# Fitting a nanobody to a helical DUF1048 surface

How can a binder cover exposed hydrophobic side chains while satisfying the charged groups around them? That is the problem posed by this DUF1048 domain-containing protein from Paenibacillus, whose largely helical site mixes leucine, valine and phenylalanine with aspartate and glutamate. All structures and binding effects described here are computed, not measured.

Target sequence: MSINDIIVGKKKWRAHVSRVKALPQDYQIVYKEIQKYLFKVGTVELTDWTGLLSGIIDLFEEGAVLGKGVFEVTGSDVAAFCDDLIKDSNT

Starting nanobody sequence: QVQLVESGGGLVQPGGSLRLSCAASGILSRNSHPGWYRQAPGKQRELVARSYSENLNLYADSVKGRFTISRDNDKSTVYLQMNSLKPEDTAVYYCNIINFKRGSASLDDSWGQGTQVTVSS

Predicted structure:
């Protein structure tokens, strides 16, 4: 792990935090629950988690722009939503 | 990097139907979340439909019930079935794919040239 890798990782993390903070509150709450869930199941490497989380933020931003509530994007079963994404990332 | 080519646009009367296709150069997988955007003259590009999972698709309110996104992974092709077309649906339609794989989740990474849909009597 190089110094550049650490610096790039910090920049990506700050960019994700900033994007999430700009979302409506219901999206922010669910995003945090998704992070906790993904950490608990532990099925992807850290770099894969960054890409997975980035895609979730993309989808949440789209939903927010369309005026949809967060559960219209994830469905009522957020764990099932995450499980589907985890299956896709592992293939 | 995935190359995307939209097709199937054309001139159609109000109430008509069109099916748009998007040929992807790479393999479509469960990690691929295809979507359709449109842009009318003088307007911002707007999301029309996004496939979030096998059973979860999101549609703009203006097209819900009339448009259906689908895909054929064997053909690496994404579709947008557009029914009950209205003059307000006139736009250039673009497909885009979100992938959750490392380094490929950004919407800014690829856009095709688009396909024109014109709805007029």
């Amino acid at each position: 792990m190089s110094i550049n890798d650490i610096i790039v990782g910090k920049k990506k993390w700050r960019a994700h935090v900033s994007r999430v903070k700009a979302l409506p509150q219901d999206y922010q709450i669910v995003y945090k629950e998704i992070q906790k869930y993904l950490f608990k199941v532990g099925t992807v490497e850290l770099t894969d988690w960054t890409g997975l989380l980035s895609g979730i933020i993309d989808l949440f931003e789209e939903g927010a722009v369309l005026g949809k509530g967060v559960f219209e994007v994830t469905g009522s079963d957020v764990a099932a939503f995450c499980d589907d994404l985890i299956k896709d990332s592992n293939t | 990097q995935v190359q995307l080519v939209e097709s199937g646009g054309g001139l159609v009367q109000p109430g008509g139907s069109l099916r748009l296709s998007c040929a992807a150069s790479g393999i479509l997988s469960r990690n691929s979340h295809p979507g359709w955007y449109r842009q009318a003259p003088g307007k911002q590009r707007e999301l029309v439909a996004r496939s979030y999972s096998e059973n979860l698709n999101l549609y703009a309110d203006s097209v819900k019930g009339r448009f259906t996104i689908s895909r054929d992974n064997d053909k690496s092709t994404v579709y947008l079935q557009m029914n009950s077309l209205k003059p307000e649906d006139t736009a250039v339609y673009y497909c885009n794919i979100i992938n959750f794989k490392r380094g490929s989740a950004s919407l800014d990474d690829s856009w095709g040239q688009g396909t024109q849909v014109t709805v007029s009597s």

Residues are numbered sequentially along each chain, not by an antibody scheme. Every mutation is in the binder, and each candidate is made from the running best and compared with it.

## CDR2 and CDR3 against the helices

What does Y52R do? In CDR2, Tyr52 packs against the target's Leu59 and Val73, and hydrogen-bonds to its Glu62 and Leu59 backbone. Predicted binding is improved, and this candidate becomes the running best. Arg52 lies against the target's Val73 and Phe81 and hydrogen-bonds to the Val73 backbone. Bringing a hydrogen-bond donor to that backbone may be what helps.

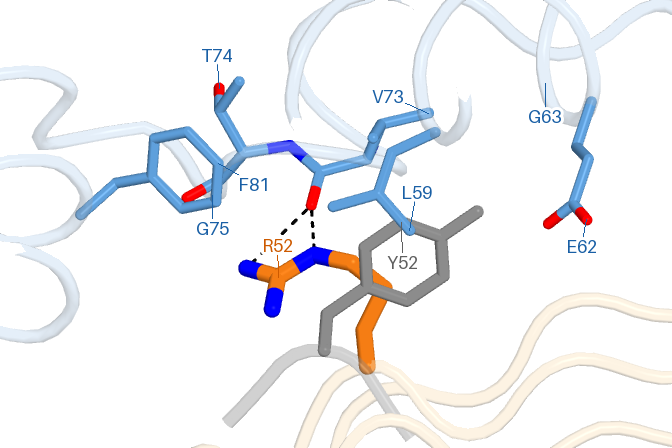
Y52R near target Leu59, Glu62, Val73 and Phe81, with the old side chain gray, the new one orange and the target's residues blue. Throughout, dashed lines are the polar contacts of just the one model drawn; the text follows the consensus of the predictions, so the two can differ.

How does R50P+G103S+S104R fare? Arg50 in CDR2 rests on the target's Leu59 and forms a salt bridge with its Glu62, while Gly103 and Ser104 in CDR3 only graze the target around Gly51 and Leu52. Predicted binding is greatly reduced, and no reliable pose emerges. Proline cannot keep the salt bridge and may distort the binder's backbone, but any of the three mutations could be responsible.

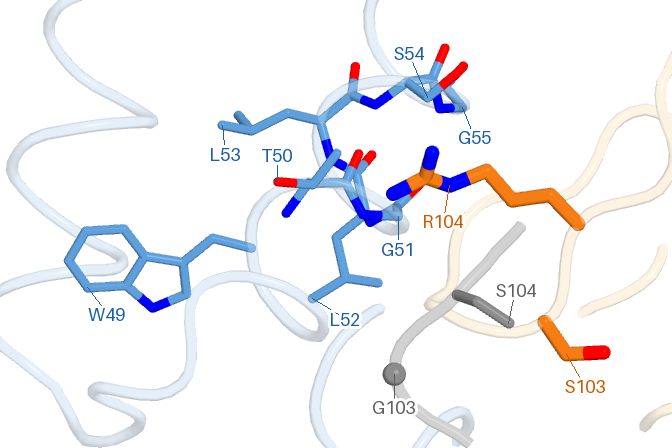
G103S and S104R overlaid on the earlier design's pose, beside target Thr50, Gly51 and Leu52.

What follows from K101Y? Lys101 in CDR3 just brushes the target's Ser89. Predicted binding is essentially unchanged, so lysine stays. Tyr101 finds no lasting partner, and the binder's Asn31 trades contacts with target Asp84, Leu85 and Asp88 for a hydrogen bond to the Lys87 backbone. In this pose, position 101 seems too peripheral to matter much.

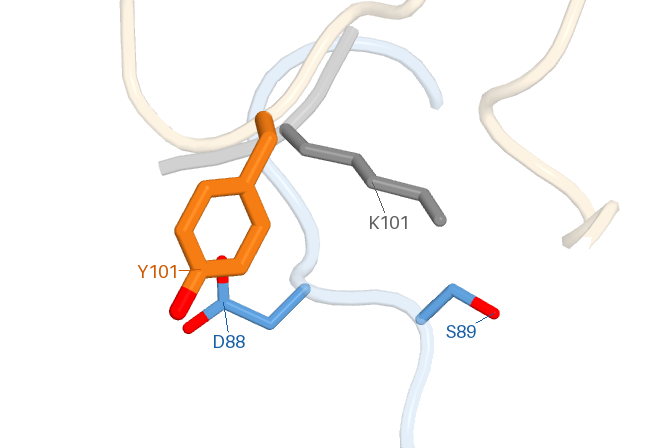
K101Y beside target Asp88 and Ser89.

And R52Y+I98V+G103L? Arg52 holds the target's Val73 and Phe81, Ile98 in CDR3 sits on its Leu59, and Gly103 skims its Asp48, Gly51 and Leu52. The result is a large reduction in predicted binding, with no dependable pose. Returning to tyrosine undoes an earlier gain, while valine shortens a hydrophobic contact and leucine may crowd the loop. Their shares cannot be separated.

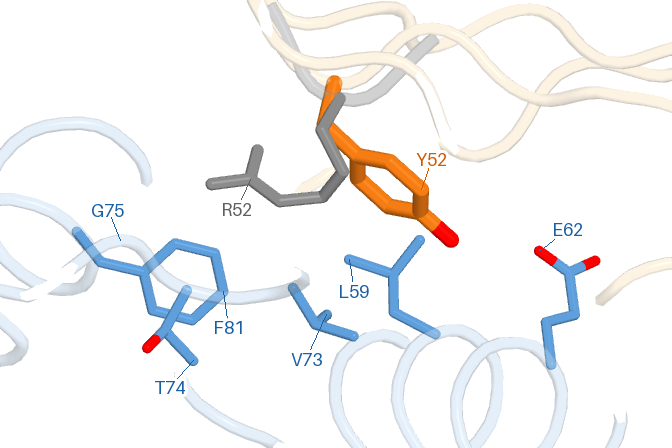
R52Y overlaid on the earlier design's pose, near target Leu59, Glu62, Val73 and Phe81.

## The hydrophobic patch and the loops around it

What happens with L56I+F100Y+A105F? Leu56 in CDR2 lightly touches target residues Glu72 to Gly75. In CDR3, Phe100 packs on the target's Leu52, Gly55, Leu59 and Leu85, and Ala105 makes a backbone-to-backbone hydrogen bond with its Gly51. Predicted binding is improved, and all three mutations enter the running best.

The pose shifts. Ile56 remains marginal, while Tyr100 packs on the target's Leu52, Gly55, Ile56 and Leu85 and pairs its backbone with that of Leu52. Phe105 reaches a further surface formed by target Lys12, Trp13, His16, Thr50 and Leu53. Burying a ring there is a plausible source of the gain, though no candidate tests A105F alone.

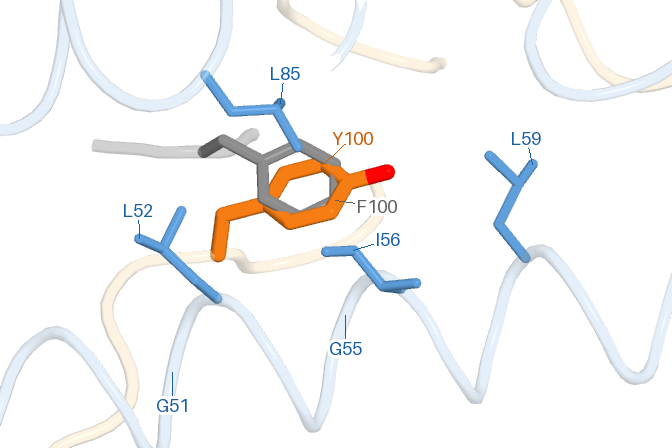
F100Y among target Leu52, Gly55, Ile56, Leu59 and Leu85.

What is the effect of H33Y+I98R+L107K? His33 in CDR1 lies at the fringe of the target's Leu59, Phe81 and Leu85. Ile98 covers the target's Gly55 and Leu59, and Leu107 in CDR3 grazes its Arg19. Predicted binding is sharply reduced. In a shifted pose, Arg98 forms a salt bridge with target Glu62 and Lys107 with target Asp58, but Ile98's packing is gone and the binder's Asn31 lets go of target Asp88. Tyr33 makes only faint contact. The new charge pairs evidently do not make up for what the combination disturbs.

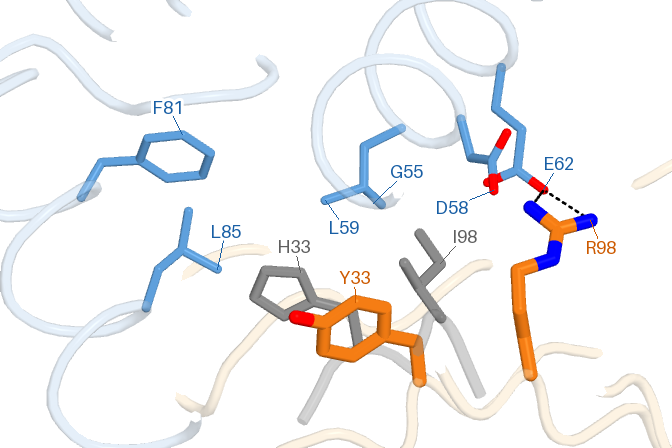
I98R and H33Y near target Asp58, Leu59, Glu62, Phe81 and Leu85.

What does H33Y do alone? His33 again starts out lightly touching the target's Leu59, Phe81 and Leu85. Here too predicted binding is greatly reduced, and the pose is uncertain. This mutation is therefore enough for a large loss, perhaps because the longer ring does not fit between the proteins. A residue with little contact can still have little room.

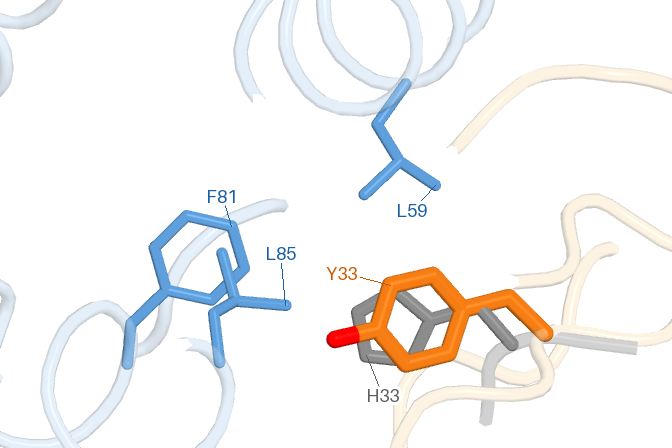
H33Y beside target Leu59, Phe81 and Leu85.

How does the interface respond to S29T+S104T+L107S? Ser29 in CDR1 hydrogen-bonds to the target's Asp88, Ser104 brushes its Thr50 and Ser54, and Leu107 just reaches its Arg19. Predicted binding is much reduced, with no trustworthy pose. Threonine keeps serine's hydroxyl, but its branching may alter loop shape. The contacts do not reveal which mutation matters.

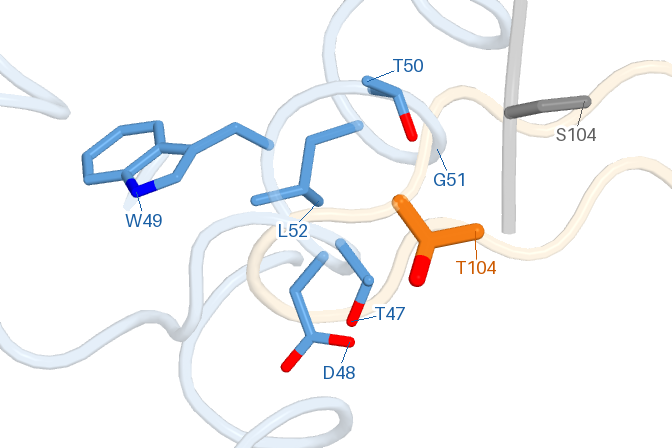
S104T overlaid on the earlier design's pose, near target Thr50, Gly51 and Leu52.

What comes of Y100L? Tyr100 lies across the target's Leu52, Gly55, Ile56 and Leu85, with a backbone hydrogen bond to Leu52. Predicted binding is reduced. Leu100 still packs well, on target Gly55, Ile56, Leu59, Phe81 and Leu85, but both interactions with Leu52 disappear. Tyrosine's shape may place the loop better against that residue. Its hydroxyl is not directly involved in the lost hydrogen bond, which joins the backbones.

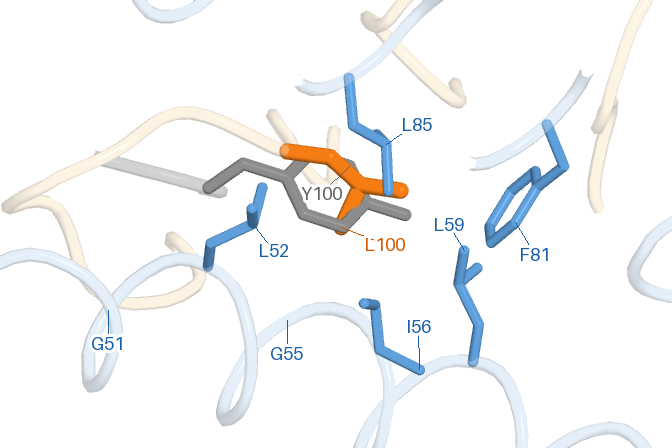
Y100L among target Leu52, Gly55, Ile56, Leu59, Phe81 and Leu85.

What about S104Y? Ser104 makes only glancing contact with the target's Thr50 and Ser54. Predicted binding stays about the same, and serine is retained. Tyr104 packs on target Ser54, Gly55 and Asp58 and hydrogen-bonds to Asp58. Meanwhile the binder's Phe105 loses target Trp13 and His16, and its Asn31 exchanges a hydrogen bond to target Asp88 for contacts with Leu85. The gains and losses appear to cancel.

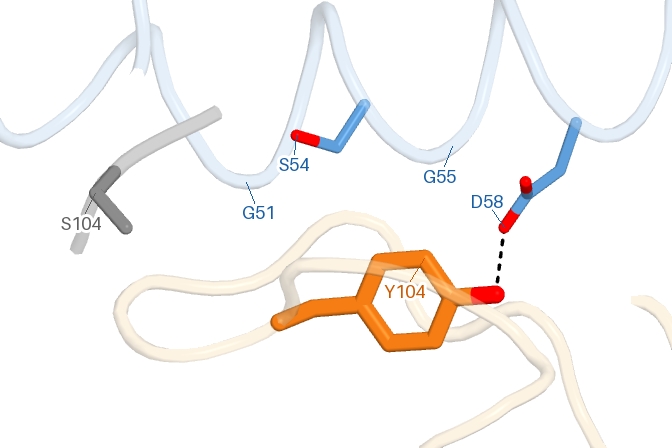
S104Y near target Ser54, Gly55 and Asp58, with the old binder overlaid on the new pose.

## CDR1 and CDR2 at the rim

What does R52N bring? Arg52 now packs on the target's Val73, Thr74 and Phe81 and hydrogen-bonds to the backbones of Val73 and Thr74. Predicted binding is about unchanged, so arginine remains. Asn52 keeps the hydrogen bond to the target's Val73 backbone and packs on its Leu59. Arginine and asparagine share that bond, which the starting tyrosine lacked, suggesting that it matters more than positive charge.

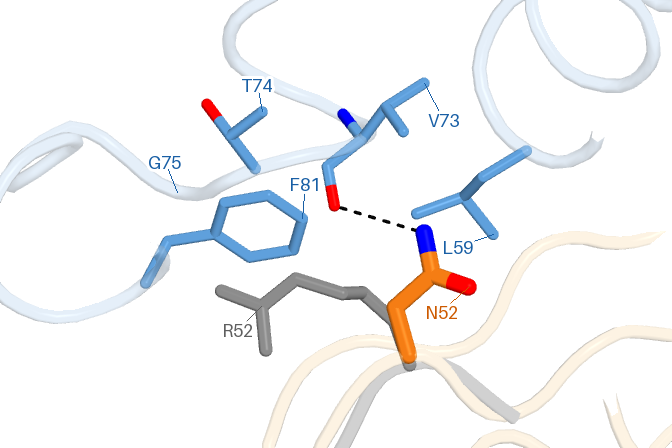
R52N near target Leu59, Val73, Thr74 and Phe81.

How does N31Y turn out? Asn31 in CDR1 rests against the target's Asp84 and Asp88 and hydrogen-bonds to Asp88. Predicted binding is severely reduced, and no reliable pose is found. A compact amide suits this acidic edge, where a large ring may simply not fit. The hydrogen bond alone is an unlikely explanation, since S104Y and R52N both lose it without an overall cost.

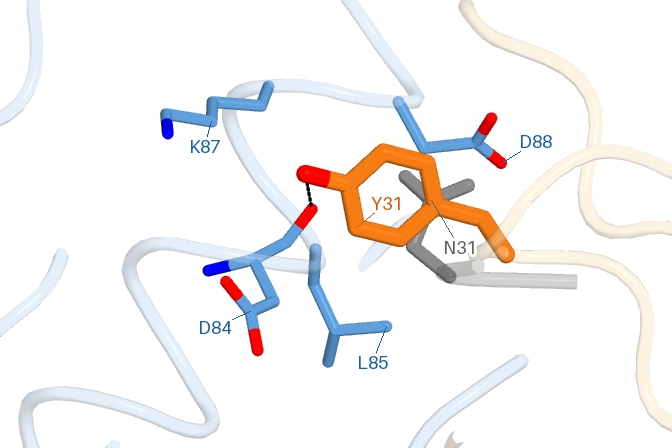
N31Y beside target Asp84, Leu85, Lys87 and Asp88.

And L58Y? Leu58 in CDR2 only skims the target's Leu66, Glu72 and Val73. There is a large reduction in predicted binding, and the model settles on no convincing pose. Such light contacts do not explain the loss, although tyrosine might crowd the target or disturb CDR2.

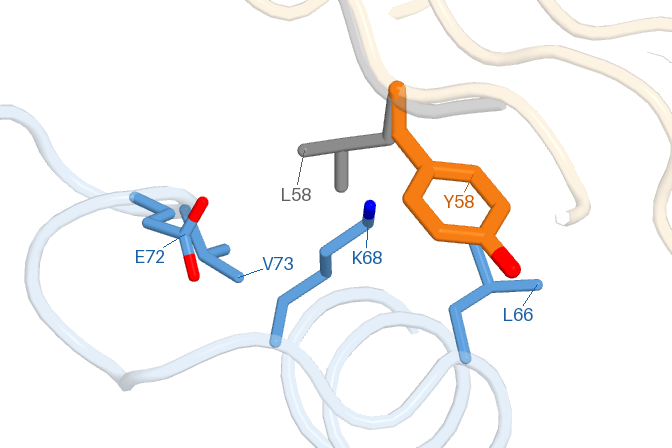
L58Y overlaid on the earlier design's pose, near target Leu66, Lys68, Glu72 and Val73.

## The flanks of CDR3 and nearby CDR1

What does L107K do alone? Leu107 is only just in contact with the target's Arg19. Predicted binding is improved, and the mutation joins the running best. Lys107 packs against target Arg19, and the backbone of the binder's Arg102 gains a hydrogen bond to target Thr50. Lysine beside arginine offers no charge attraction, so the benefit may come from a better-seated loop or from the generally acidic surroundings. Its earlier appearance with H33Y and I98R gave no sign of this gain.

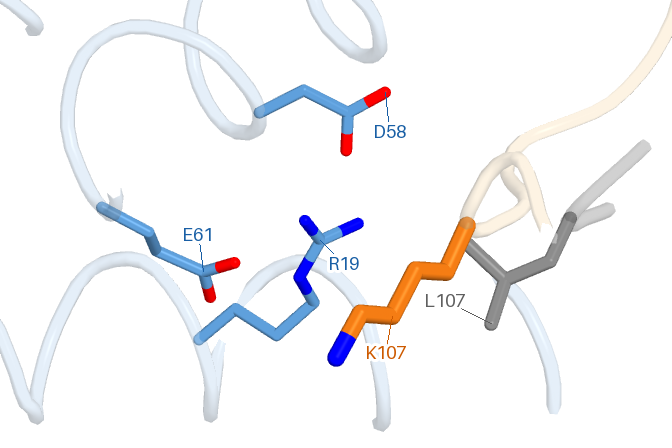
L107K near target Arg19, Asp58 and Glu61.

How does H33Y behave with Lys107 in place? His33 still sits lightly against the target's Leu59, Phe81 and Leu85. Once more, predicted binding is greatly reduced. Tyr33 packs on target Leu59, but the pose shifts, and salt bridges form from binder Asp61 to target Lys68 and from binder Arg102 to target Asp48. The binder loses Ser29's hydrogen bond to target Asp88, Asn31's packing on target Asp84 and Tyr37's packing on target Glu62. This again suggests that the larger ring displaces its neighbours.

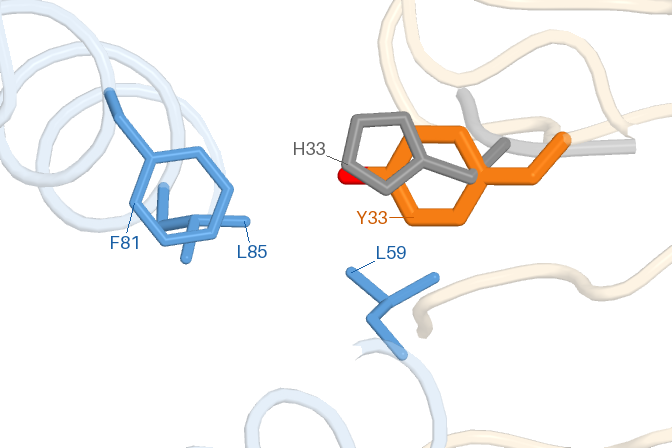
H33Y next to target Leu59, Phe81 and Leu85.

What follows from D108E? Asp108 in CDR3 makes slight contact with the target's Asp58. Predicted binding is reduced. Glu108 has no stable target partner, and the binder loses Tyr100's backbone hydrogen bond to target Leu52, Lys101's packing on target Ser89 and Tyr37's packing on target Glu62. Since the charge is the same, the extra length probably acts by changing how CDR3 sits.

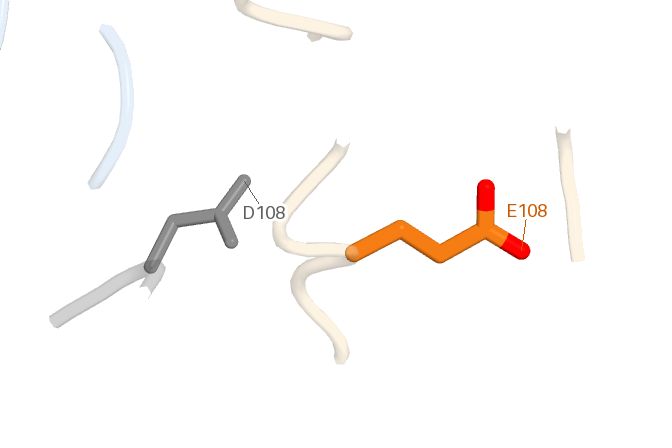
D108E with the old binder overlaid on the new pose and no target residue close enough to draw.

What does K101Y do in the present loop? Lys101 now packs on the target's Ser89 and hydrogen-bonds to its Thr91 backbone. This time predicted binding is reduced. Tyr101 keeps the packing but not the hydrogen bond, and the binder's Arg102 loses its backbone bonds to target Thr50 and Gly51. A mutation that was neutral earlier probably costs more now because lysine has acquired a role.

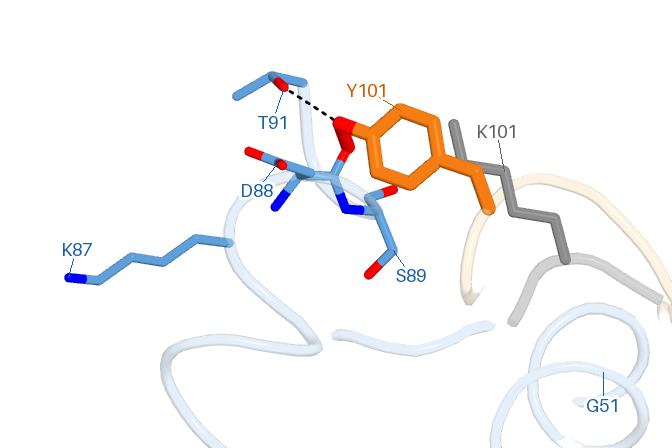
K101Y near target Asp88, Ser89 and Thr91.

## The assembled interface

The best design overall carries Y52R+L56I+F100Y+A105F+L107K. Its predicted binding is greatly improved over the start, and its interface is modelled with confidence.

Final nanobody sequence: QVQLVESGGGLVQPGGSLRLSCAASGILSRNSHPGWYRQAPGKQRELVARSRSENINLYADSVKGRFTISRDNDKSTVYLQMNSLKPEDTAVYYCNIINYKRGSFSKDDSWGQGTQVTVSS

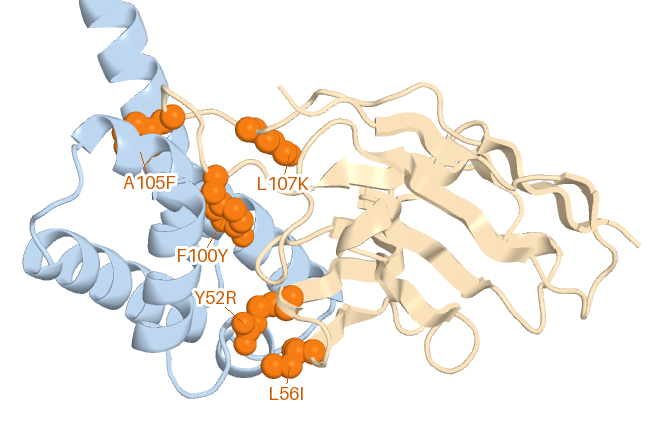
The whole final complex, with the target pale blue, the binder pale orange and the side chains that differ from the start as orange spheres.

## What this target wants from a binder

The predictions favor hydrophobic cover from CDR3. Ile98 sits on the target's Gly55 and Leu59, and Tyr100, preferred over leucine, spans its Leu52, Gly55, Ile56 and Leu85. Phe105 extends the cover toward target Trp13, His16 and Leu53, though its separate contribution is untested.

Around that patch, the predictions favor well-placed polar groups. Binder position 52 suits a donor to the target's Val73 backbone, either arginine or asparagine. The binder's Tyr37 and Arg50 engage target Glu62, its Arg102 pairs with target Asp58, and its small Ser29 and Asn31 meet target Asp88. Lysine is preferred over tyrosine at binder position 101 in the final loop, and over leucine at 107.

The predictions argue against tyrosine at binder positions 31, 33 and 58, and against lengthening Asp108 to glutamate. They also caution against judging a mutation by its new contacts alone, since added packing or salt bridges can come with lost contacts elsewhere.